# Designing a minibinder against Vagococcus MepB

The binder covers a surface of MepB built mostly from strands and loops, where exposed aromatic and aliphatic side chains lie among many lysines. It is a helical protein of 73 residues. All structures and binding outcomes here come from computation, and none has been checked by experiment.

Target sequence: MQNKITERLAKLSKELNKSIDIVKFEKQNEEYAGAIIELSGVLTRYRLAKVTPKKVGLFVAFWEKDSQNKNKPYDLDRSPDYLMIEVEEEKNRGLFLFDQSVLKTKGIYSTANSKGKMAIRVYPEWSHDLNKQATQTQKWQLNYFNSFTIK

Starting binder: MDLEEIAFKLLFYAEEYGEPDIEFIKEVLGDNPEKREEMIKMLKKELEEDDLDDFDREGVKAVLKAVEGLSNQ

Backbone model:
Amino acid sequence: MQNKITERLAKLSKELNKSIDIVKFEKQNEEYAGAIIELSGVLTRYRLAKVTPKKVGLFVAFWEKDSQNKNKPYDLDRSPDYLMIEVEEEKNRGLFLFDQSVLKTKGIYSTANSKGKMAIRVYPEWSHDLNKQATQTQKWQLNYFNSFTIK
Amino acid sequence: MDLEEIAFKLLFYAEEYGEPDIEFIKEVLGDNPEKREEMIKMLKKELEEDDLDDFDREGVKAVLKAVEGLSNQ
């Protein structure tokens, strides 16, 4: 699994024309290619979202173990500057790059006043047939989305 | 495997496959009515919270219905 993650990040580095250095792997999220990277020197949490067969959008997890070995969301104040989620579905590729402001505002990471999430569904620009809630979610997520498709 | 870990696996499966993992539910809860009742209470509590964004409410309902189905055997 780590070899596949390294290979994918090397490809992404070339496609973005930005250096990517792996700081560590987040093994409990290995199914989603979990890693901490430096993206041109900026600390970033990386995930590869999973295509799911019966639900539109892509599913991604980001959780850790607490001192009692229970799953918990990540804490905002102990997390990298960005959360990068790569998406690939058939011939479509892109990434979401979420900063700390939106991770706080949308309650994705935990704060003193809000419990974070251990997973989300992301909706790239090519996701269709969304219900009302997913449509609203896609709308704000697309502000952080970039496609690799060259037109 | 404790009850929270079972719930985590069931809810993740429902998100990944769009349906409950009936075989796993039978395996871990089939012969344990006390665990089934505790799971039912846990899932109902999850449905009462507004912070279900990490798991689809319909997925949680489907898992709950499947576990409740074992209790009717």

At the start, binder helix 1 makes most of the contacts. Its Phe8 lies against target Trp63, Asn71 and Met118, and its Phe12 against Phe59, Ala61 and Ala119. Binder Glu4, Glu15 and Glu16, along with loop residues Glu19 and Asp53, pair with the target's positive charges. Every replacement below is on the binder, and each mutant is made from and compared with the best design so far.

## Helix 1 across target Phe59

The first mutant combines A14S, E15R and E16L in helix 1, and the modelled interaction gets weaker. Binder Ala14 has no stable contact to lose, but Glu15 pairs with target Lys55 and Arg121, and Glu16 with Lys50. Removing these acids and adding a positive charge may be the cost, though no reliable pose emerges to show it.

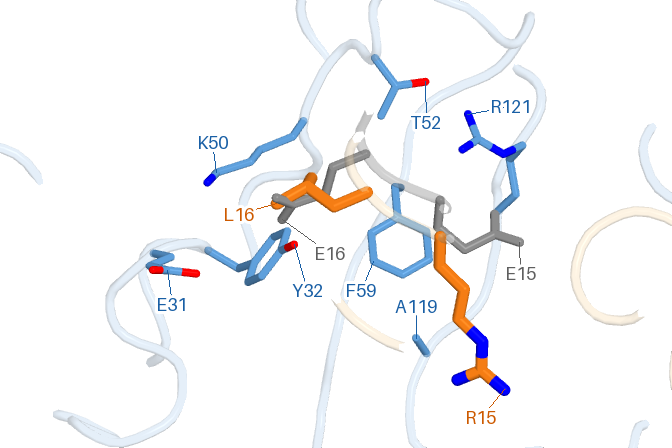
E16L and E15R near target Lys50, Phe59 and Arg121, with old side chains gray, new ones orange and target residues blue. Dashes in these pictures mark polar contacts in a single prediction; the description keeps to bonds found in a majority of the models.

F12M is predicted to be harmless, with no real gain, and is not kept. Methionine holds on to target Phe59 but gives up Ala61 and Ala119, while binder Asp2 picks up a salt bridge to Lys70. A flexible hydrophobic chain apparently serves as well as the ring.

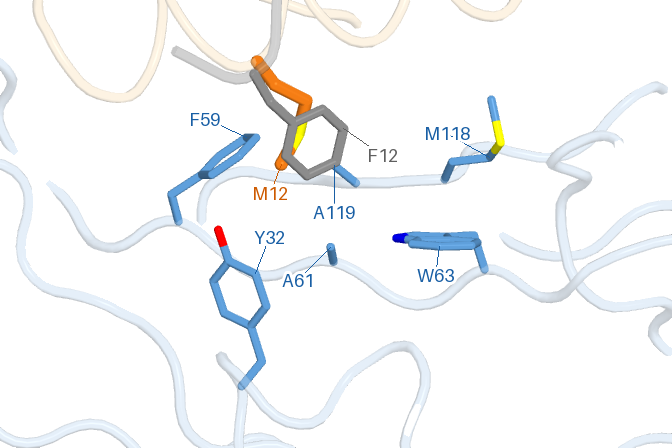
F12M beside target Phe59, Ala61 and Ala119.

With F12L, A14S and Y17F together, the modelled interaction is about unchanged, so the starting design stays. Binder Leu12 also retains only target Phe59, while Ser14 and Phe17 merely graze Lys55 and Lys54, respectively. Elsewhere, gains and losses of contact seem to offset each other.

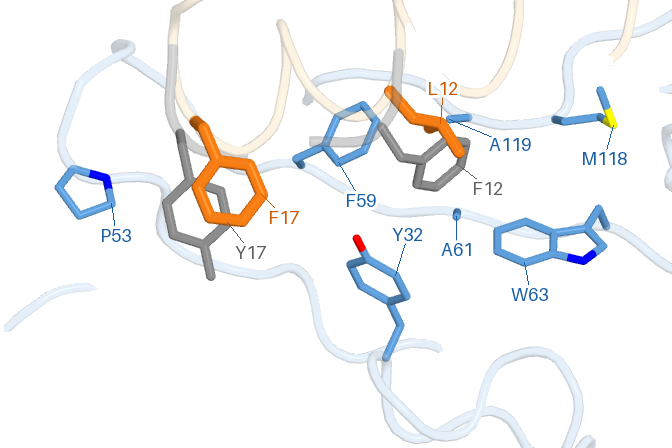
F12L and Y17F with target Pro53, Phe59 and Ala119.

Y17E, in helix 1, is predicted to be helpful and gives a new best design so far. The tyrosine only brushes target Pro53 and Lys54, and the glutamate only Lys54, while binder Phe12 gains contact with Met118. An acid may suit this lysine-rich edge, but no new salt bridge accounts for the gain.

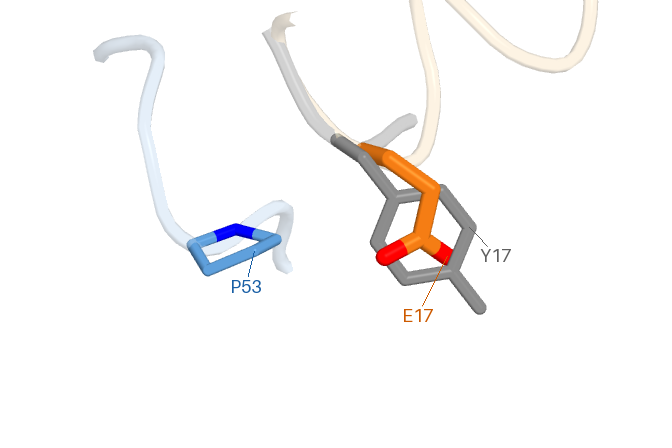
Y17E near target Pro53.

E16Y makes the modelled interaction weaker. The ring rests on target Thr52, Pro53 and Phe59, but the glutamate's salt bridge to Lys50 and hydrogen bond to Tyr32 disappear. Binder Phe8 also leaves Trp63 and Asn71, suggesting that bulk here disturbs the fit along the helix, despite new polar contacts from helix 4.

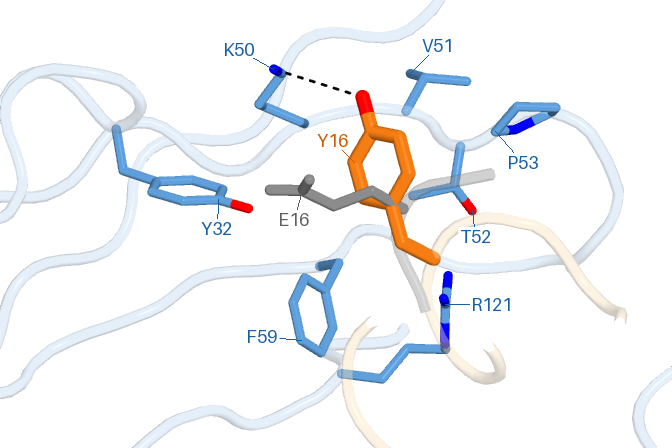
E16Y among target Tyr32, Lys50, Thr52, Pro53 and Phe59.

The modelled interaction gets stronger with F12M, E16K and A62I, and all three are carried forward. Binder Glu16 sits near the like-charged target Glu31, whereas Lys16 pairs with it, lies on Thr52 and Phe59 and hydrogen-bonds to Arg121 through a backbone contact, although it is now near Lys50's positive charge. Met12 touches Phe59 and Ala119, and Ile62 in helix 4 has no lasting contact.

The binder also shifts: its Glu5 reaches target Lys65 and Asn71, and its Glu15 loses its salt bridges. The charge reversal is a plausible contributor, but it is not tested alone.

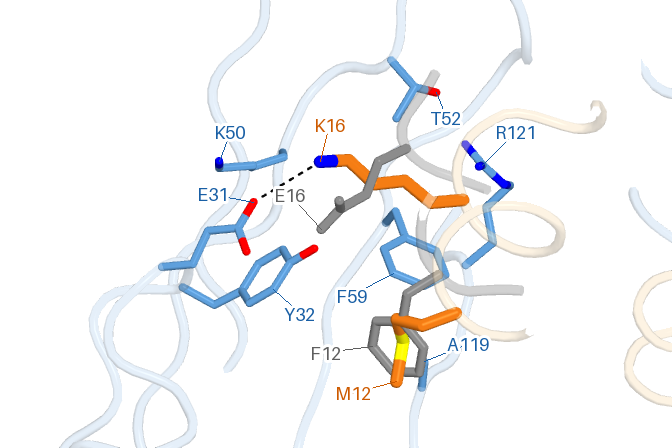
E16K and F12M with target Glu31, Lys50, Phe59 and Ala119.

## From target Trp63 to the Lys54 loop

F8L, E15P and the loop replacement D53Q are together predicted to be very harmful. The mutant has no dependable pose. It removes the ring lying on target Trp63 and the acid paired with Lys117, and puts a helix-disrupting proline beside Phe59; any of these could contribute.

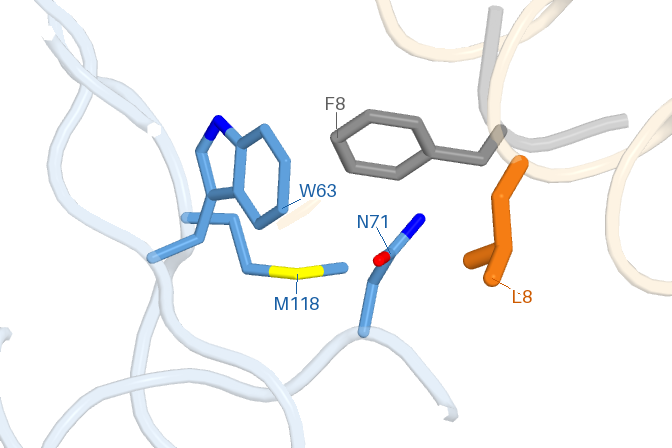
F8L by target Trp63, Asn71 and Met118, with the mutant overlaid on the earlier design's pose.

F8W weakens the modelled interaction. Tryptophan touches the same target residues as phenylalanine, Trp63, Asn71 and Met118, but binder Glu5 loses its hold on Lys65 and Asn71. The larger ring may nudge the preceding helical turn out of place.

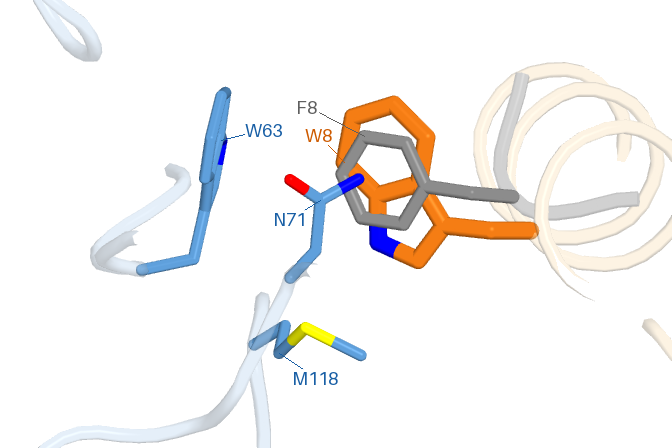
F8W against target Trp63, Asn71 and Met118.

E5M, on that turn, is predicted to be harmful. Methionine cannot reproduce the glutamate's salt bridge to target Lys65 or its hydrogen bond to Asn71, and hardly reaches either. Binder Asp2 also loses Lys70, so this polar corner appears to favor an acid.

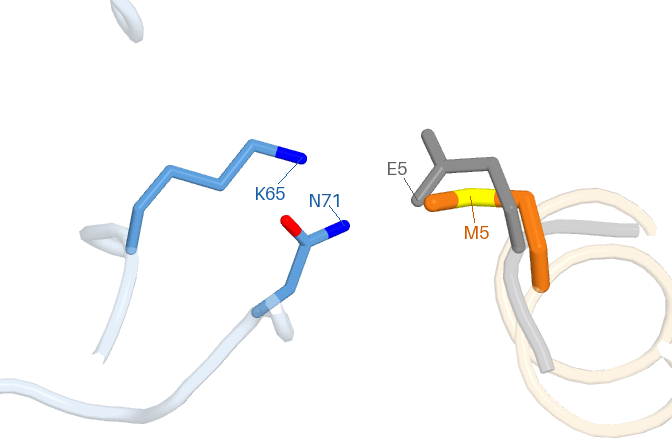
E5M facing target Lys65 and Asn71.

Combining E15D and K16W with F55L in helix 4 leaves the modelled interaction much weaker. No trustworthy pose is found. Binder Phe55 has only glancing contacts beforehand, whereas Glu15 lies on target Phe59 and Lys16 pairs with Glu31. A shorter acid and a bulky neutral ring may suit those sites poorly, but their effects cannot be separated.

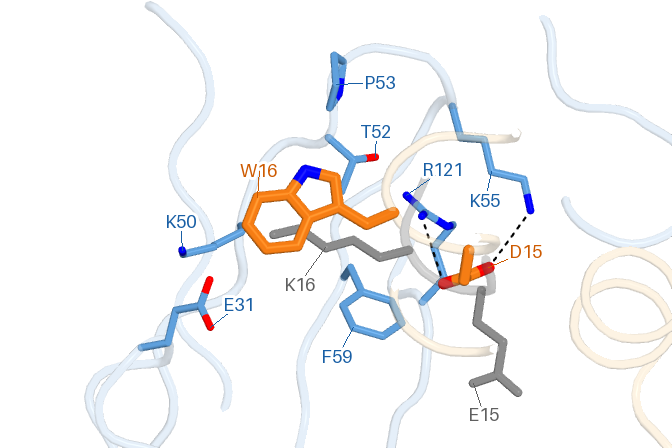
K16W and E15D near target Glu31, Lys55, Phe59 and Arg121.

The mutant with K16R, E17M and E19R is predicted to be very harmful. Binder Arg16 stays on target Thr52 and Phe59 but misses Glu31, despite keeping the charge. Met17 gains Pro53, while Arg19 loses the glutamate's packing and salt bridge with Lys54. Stripping acids from beside a lysine-rich loop probably adds to the cost.

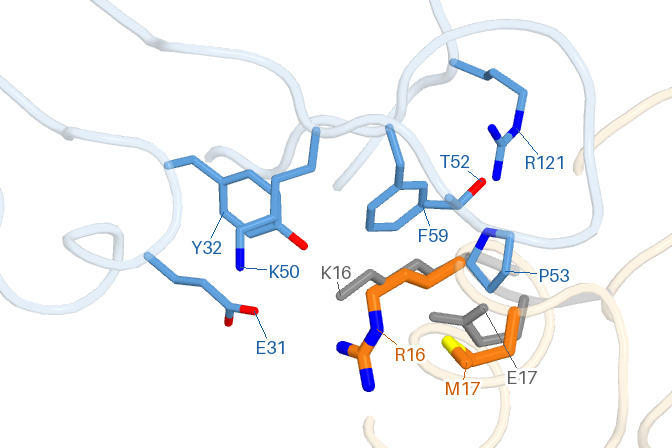
K16R and E17M with target Glu31, Thr52, Pro53 and Phe59.

A large weakening of the modelled interaction follows F8A, D54H and F55Y. Binder Ala8 scarcely reaches target Met118 and leaves Trp63 and Asn71 altogether. The binder moves, and its Glu4 and Glu5 lose their polar contacts. In helix 4, His54 and Tyr55 form backbone hydrogen bonds with Lys117 and Gln133, respectively, which apparently cannot compensate.

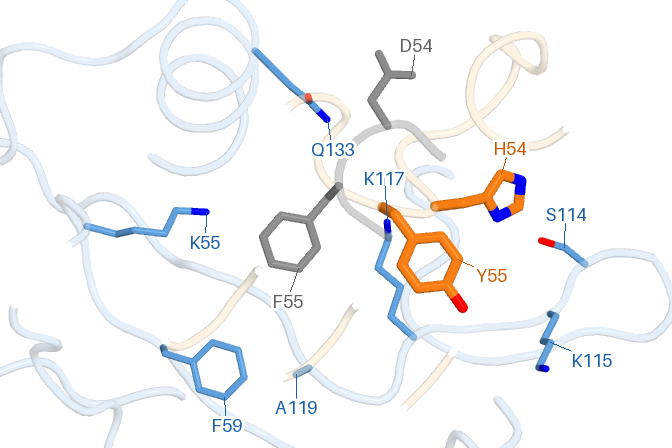
F55Y and D54H near target Lys55, Lys117 and Gln133.

## The patch at target Trp63, Asn71 and Met118

F8Y is predicted to be harmful. Of phenylalanine's partners on the target, tyrosine keeps only Met118. The pose changes, breaking salt bridges from binder Asp2, Glu4 and Glu5, while Glu15 and Asp56 find Lys55. The added hydroxyl may be hard to accommodate in the original orientation.

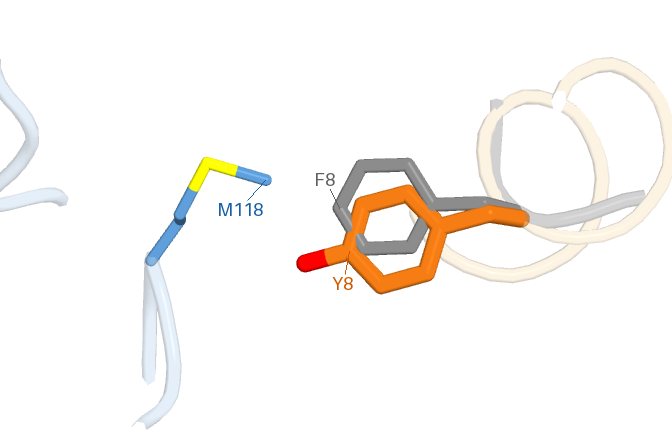
F8Y beside target Met118, with the old binder overlaid on the new pose.

F8L on its own makes the modelled interaction much weaker. Leucine retains target Asn71 and Met118 but not Trp63. Binder Glu5 loses Lys65 and Asn71, and Met12 loses Phe59, suggesting that hydrophobicity alone is not enough to seat the helix.

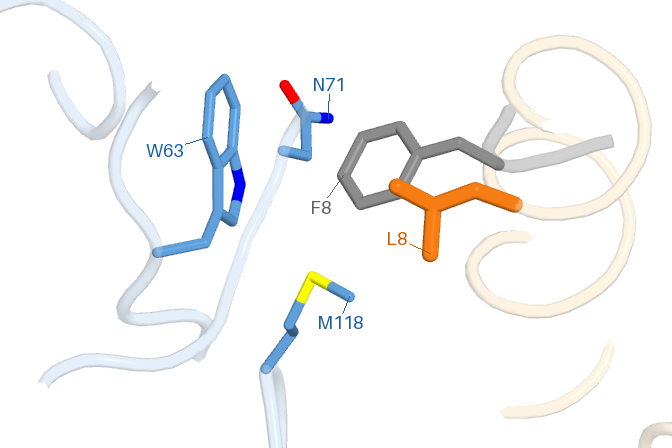
F8L with target Trp63, Asn71 and Met118.

With F8N, the modelled interaction gets weaker. The small polar side chain touches only target Met118, binder Glu5 again loses its polar contacts, and Met12 trades Ala119 for Met118. The contacts do not explain why asparagine costs less than leucine.

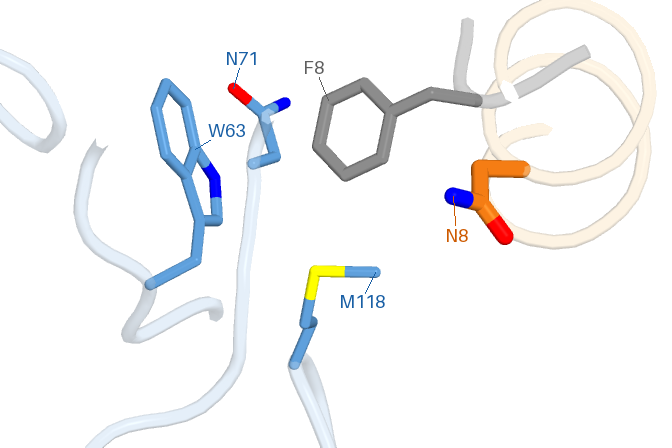
F8N at target Trp63, Asn71 and Met118.

## Helix 4 and the target strands

L11I, E15M and F55L together are predicted to be helpful, and this mutant becomes the best design so far. Binder position 11 in helix 1 stays off the target. Met15 keeps Phe59 and adds a backbone hydrogen bond with Arg121, replacing an acid that has already lost its salt bridges. Leu55 settles on Ile120 and Arg121, where phenylalanine only skims nearby residues.

Binder Asp54 and Glu58 gain polar contacts with target Gln133 and Lys55, respectively, while Asp56 loses Lys117. Closer hydrophobic packing is a reasonable reading, though no single replacement can take the credit.

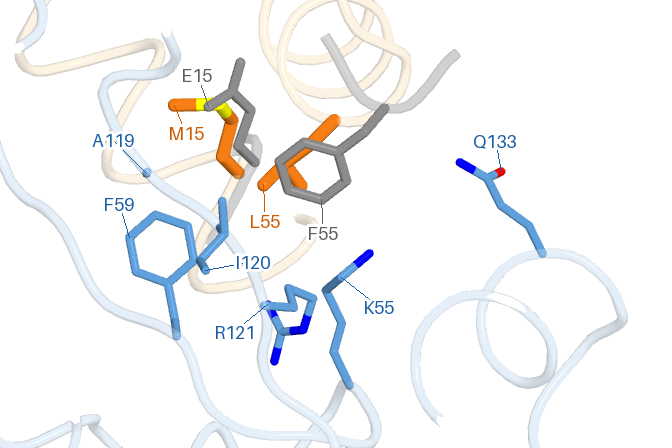
E15M and F55L with target Phe59, Ile120 and Arg121.

D56S, in helix 4, strengthens the modelled interaction and is kept. Neither side chain contacts the target consistently, and binder Asp53 loses its salt bridge to Lys117 while Leu55 loses Arg121. The contacts leave this gain unexplained.

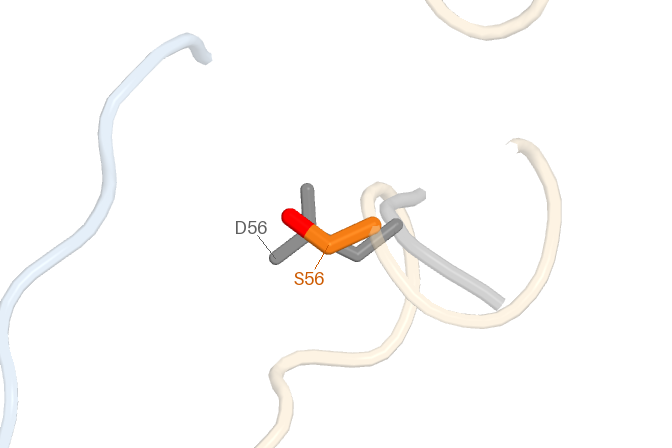
D56S, with no target residue near enough to be drawn.

## Helix 1 and its adjoining loop

E5R, K16Y and E19D leave the modelled interaction far weaker. Binder Arg5 puts a positive charge beside target Lys65 in place of a salt bridge. Tyr16 lies on Lys50, Thr52 and Phe59 but cannot pair with Glu31. Asp19 preserves the salt bridge to Lys54 without the glutamate's packing. Poorer charge matching is a likely cause.

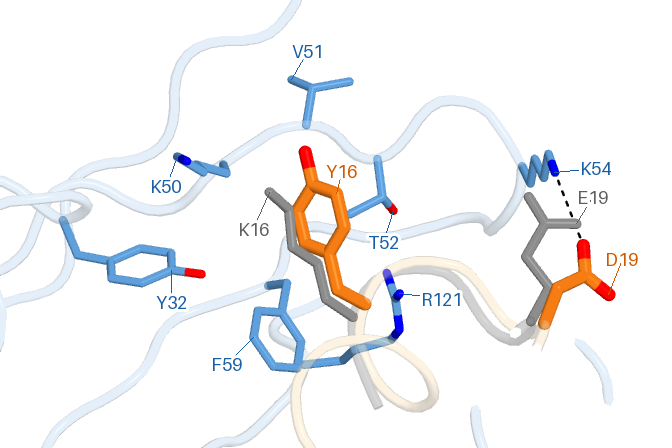
K16Y and E19D near target Lys50, Thr52, Lys54 and Phe59.

In this newer background, F8Y is predicted to be harmful. Tyrosine keeps target Trp63, Asn71 and Met118 and even hydrogen-bonds to Trp63, but binder Glu5 loses its hydrogen bond to Asn71. The hydroxyl may again be unsettling the neighbouring turn.

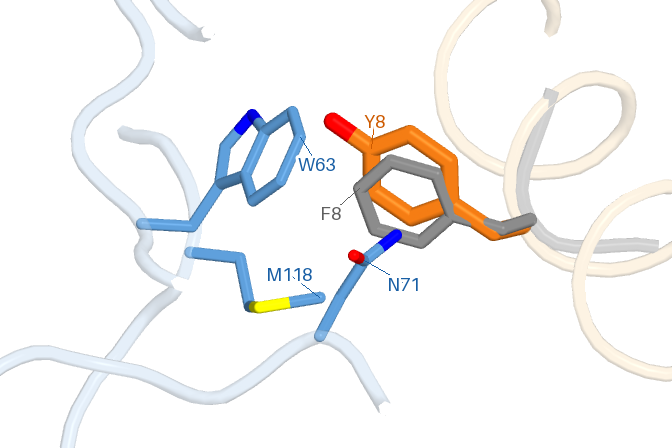
F8Y among target Trp63, Asn71 and Met118.

## The whole interface

The best design overall is the D56S mutant, which also carries L11I, F12M, E15M, E16K, Y17E, F55L and A62I. Its modelled interaction is much stronger than the starting design's, and its interface is predicted with confidence.

Final binder: MDLEEIAFKLIMYAMKEGEPDIEFIKEVLGDNPEKREEMIKMLKKELEEDDLDDLSREGVKIVLKAVEGLSNQ

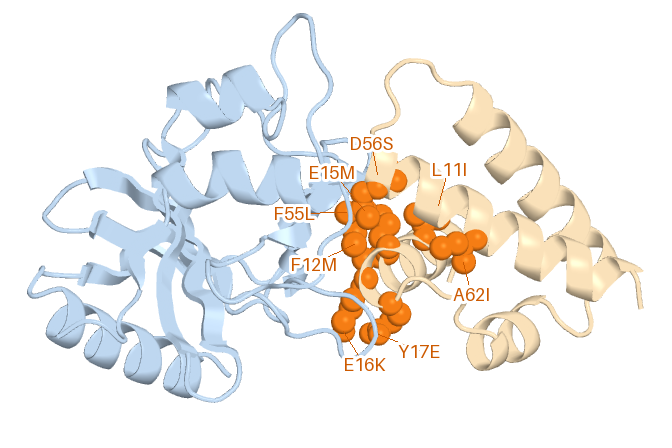
The final complex, with the target pale blue, the binder pale orange and side chains that differ from the start as orange spheres.

The predictions favor phenylalanine at binder position 8, against target Trp63, Asn71 and Met118. Larger, smaller and more polar substitutes all weaken the modelled interaction, and each disturbs binder Glu5. Target Phe59 is more accommodating: phenylalanine, methionine and leucine all serve at binder position 12, and the best design surrounds it with Met12, Met15 and Leu55, the last also reaching Ile120.

Around these hydrophobic contacts, the predictions favor binder acids facing target lysines: Glu4 at Lys70, Glu5 at Lys65, Glu19 at Lys54 and Glu58 at Lys55. Binder position 16 is the exception, where lysine reaches target Glu31, though its support comes from combined replacements. Glu17 and Ser56 each help on their own without an evident contact. The predictions argue against replacing Phe8 or Glu5, placing an aromatic ring at position 16, or pointing arginines at the target's lysines.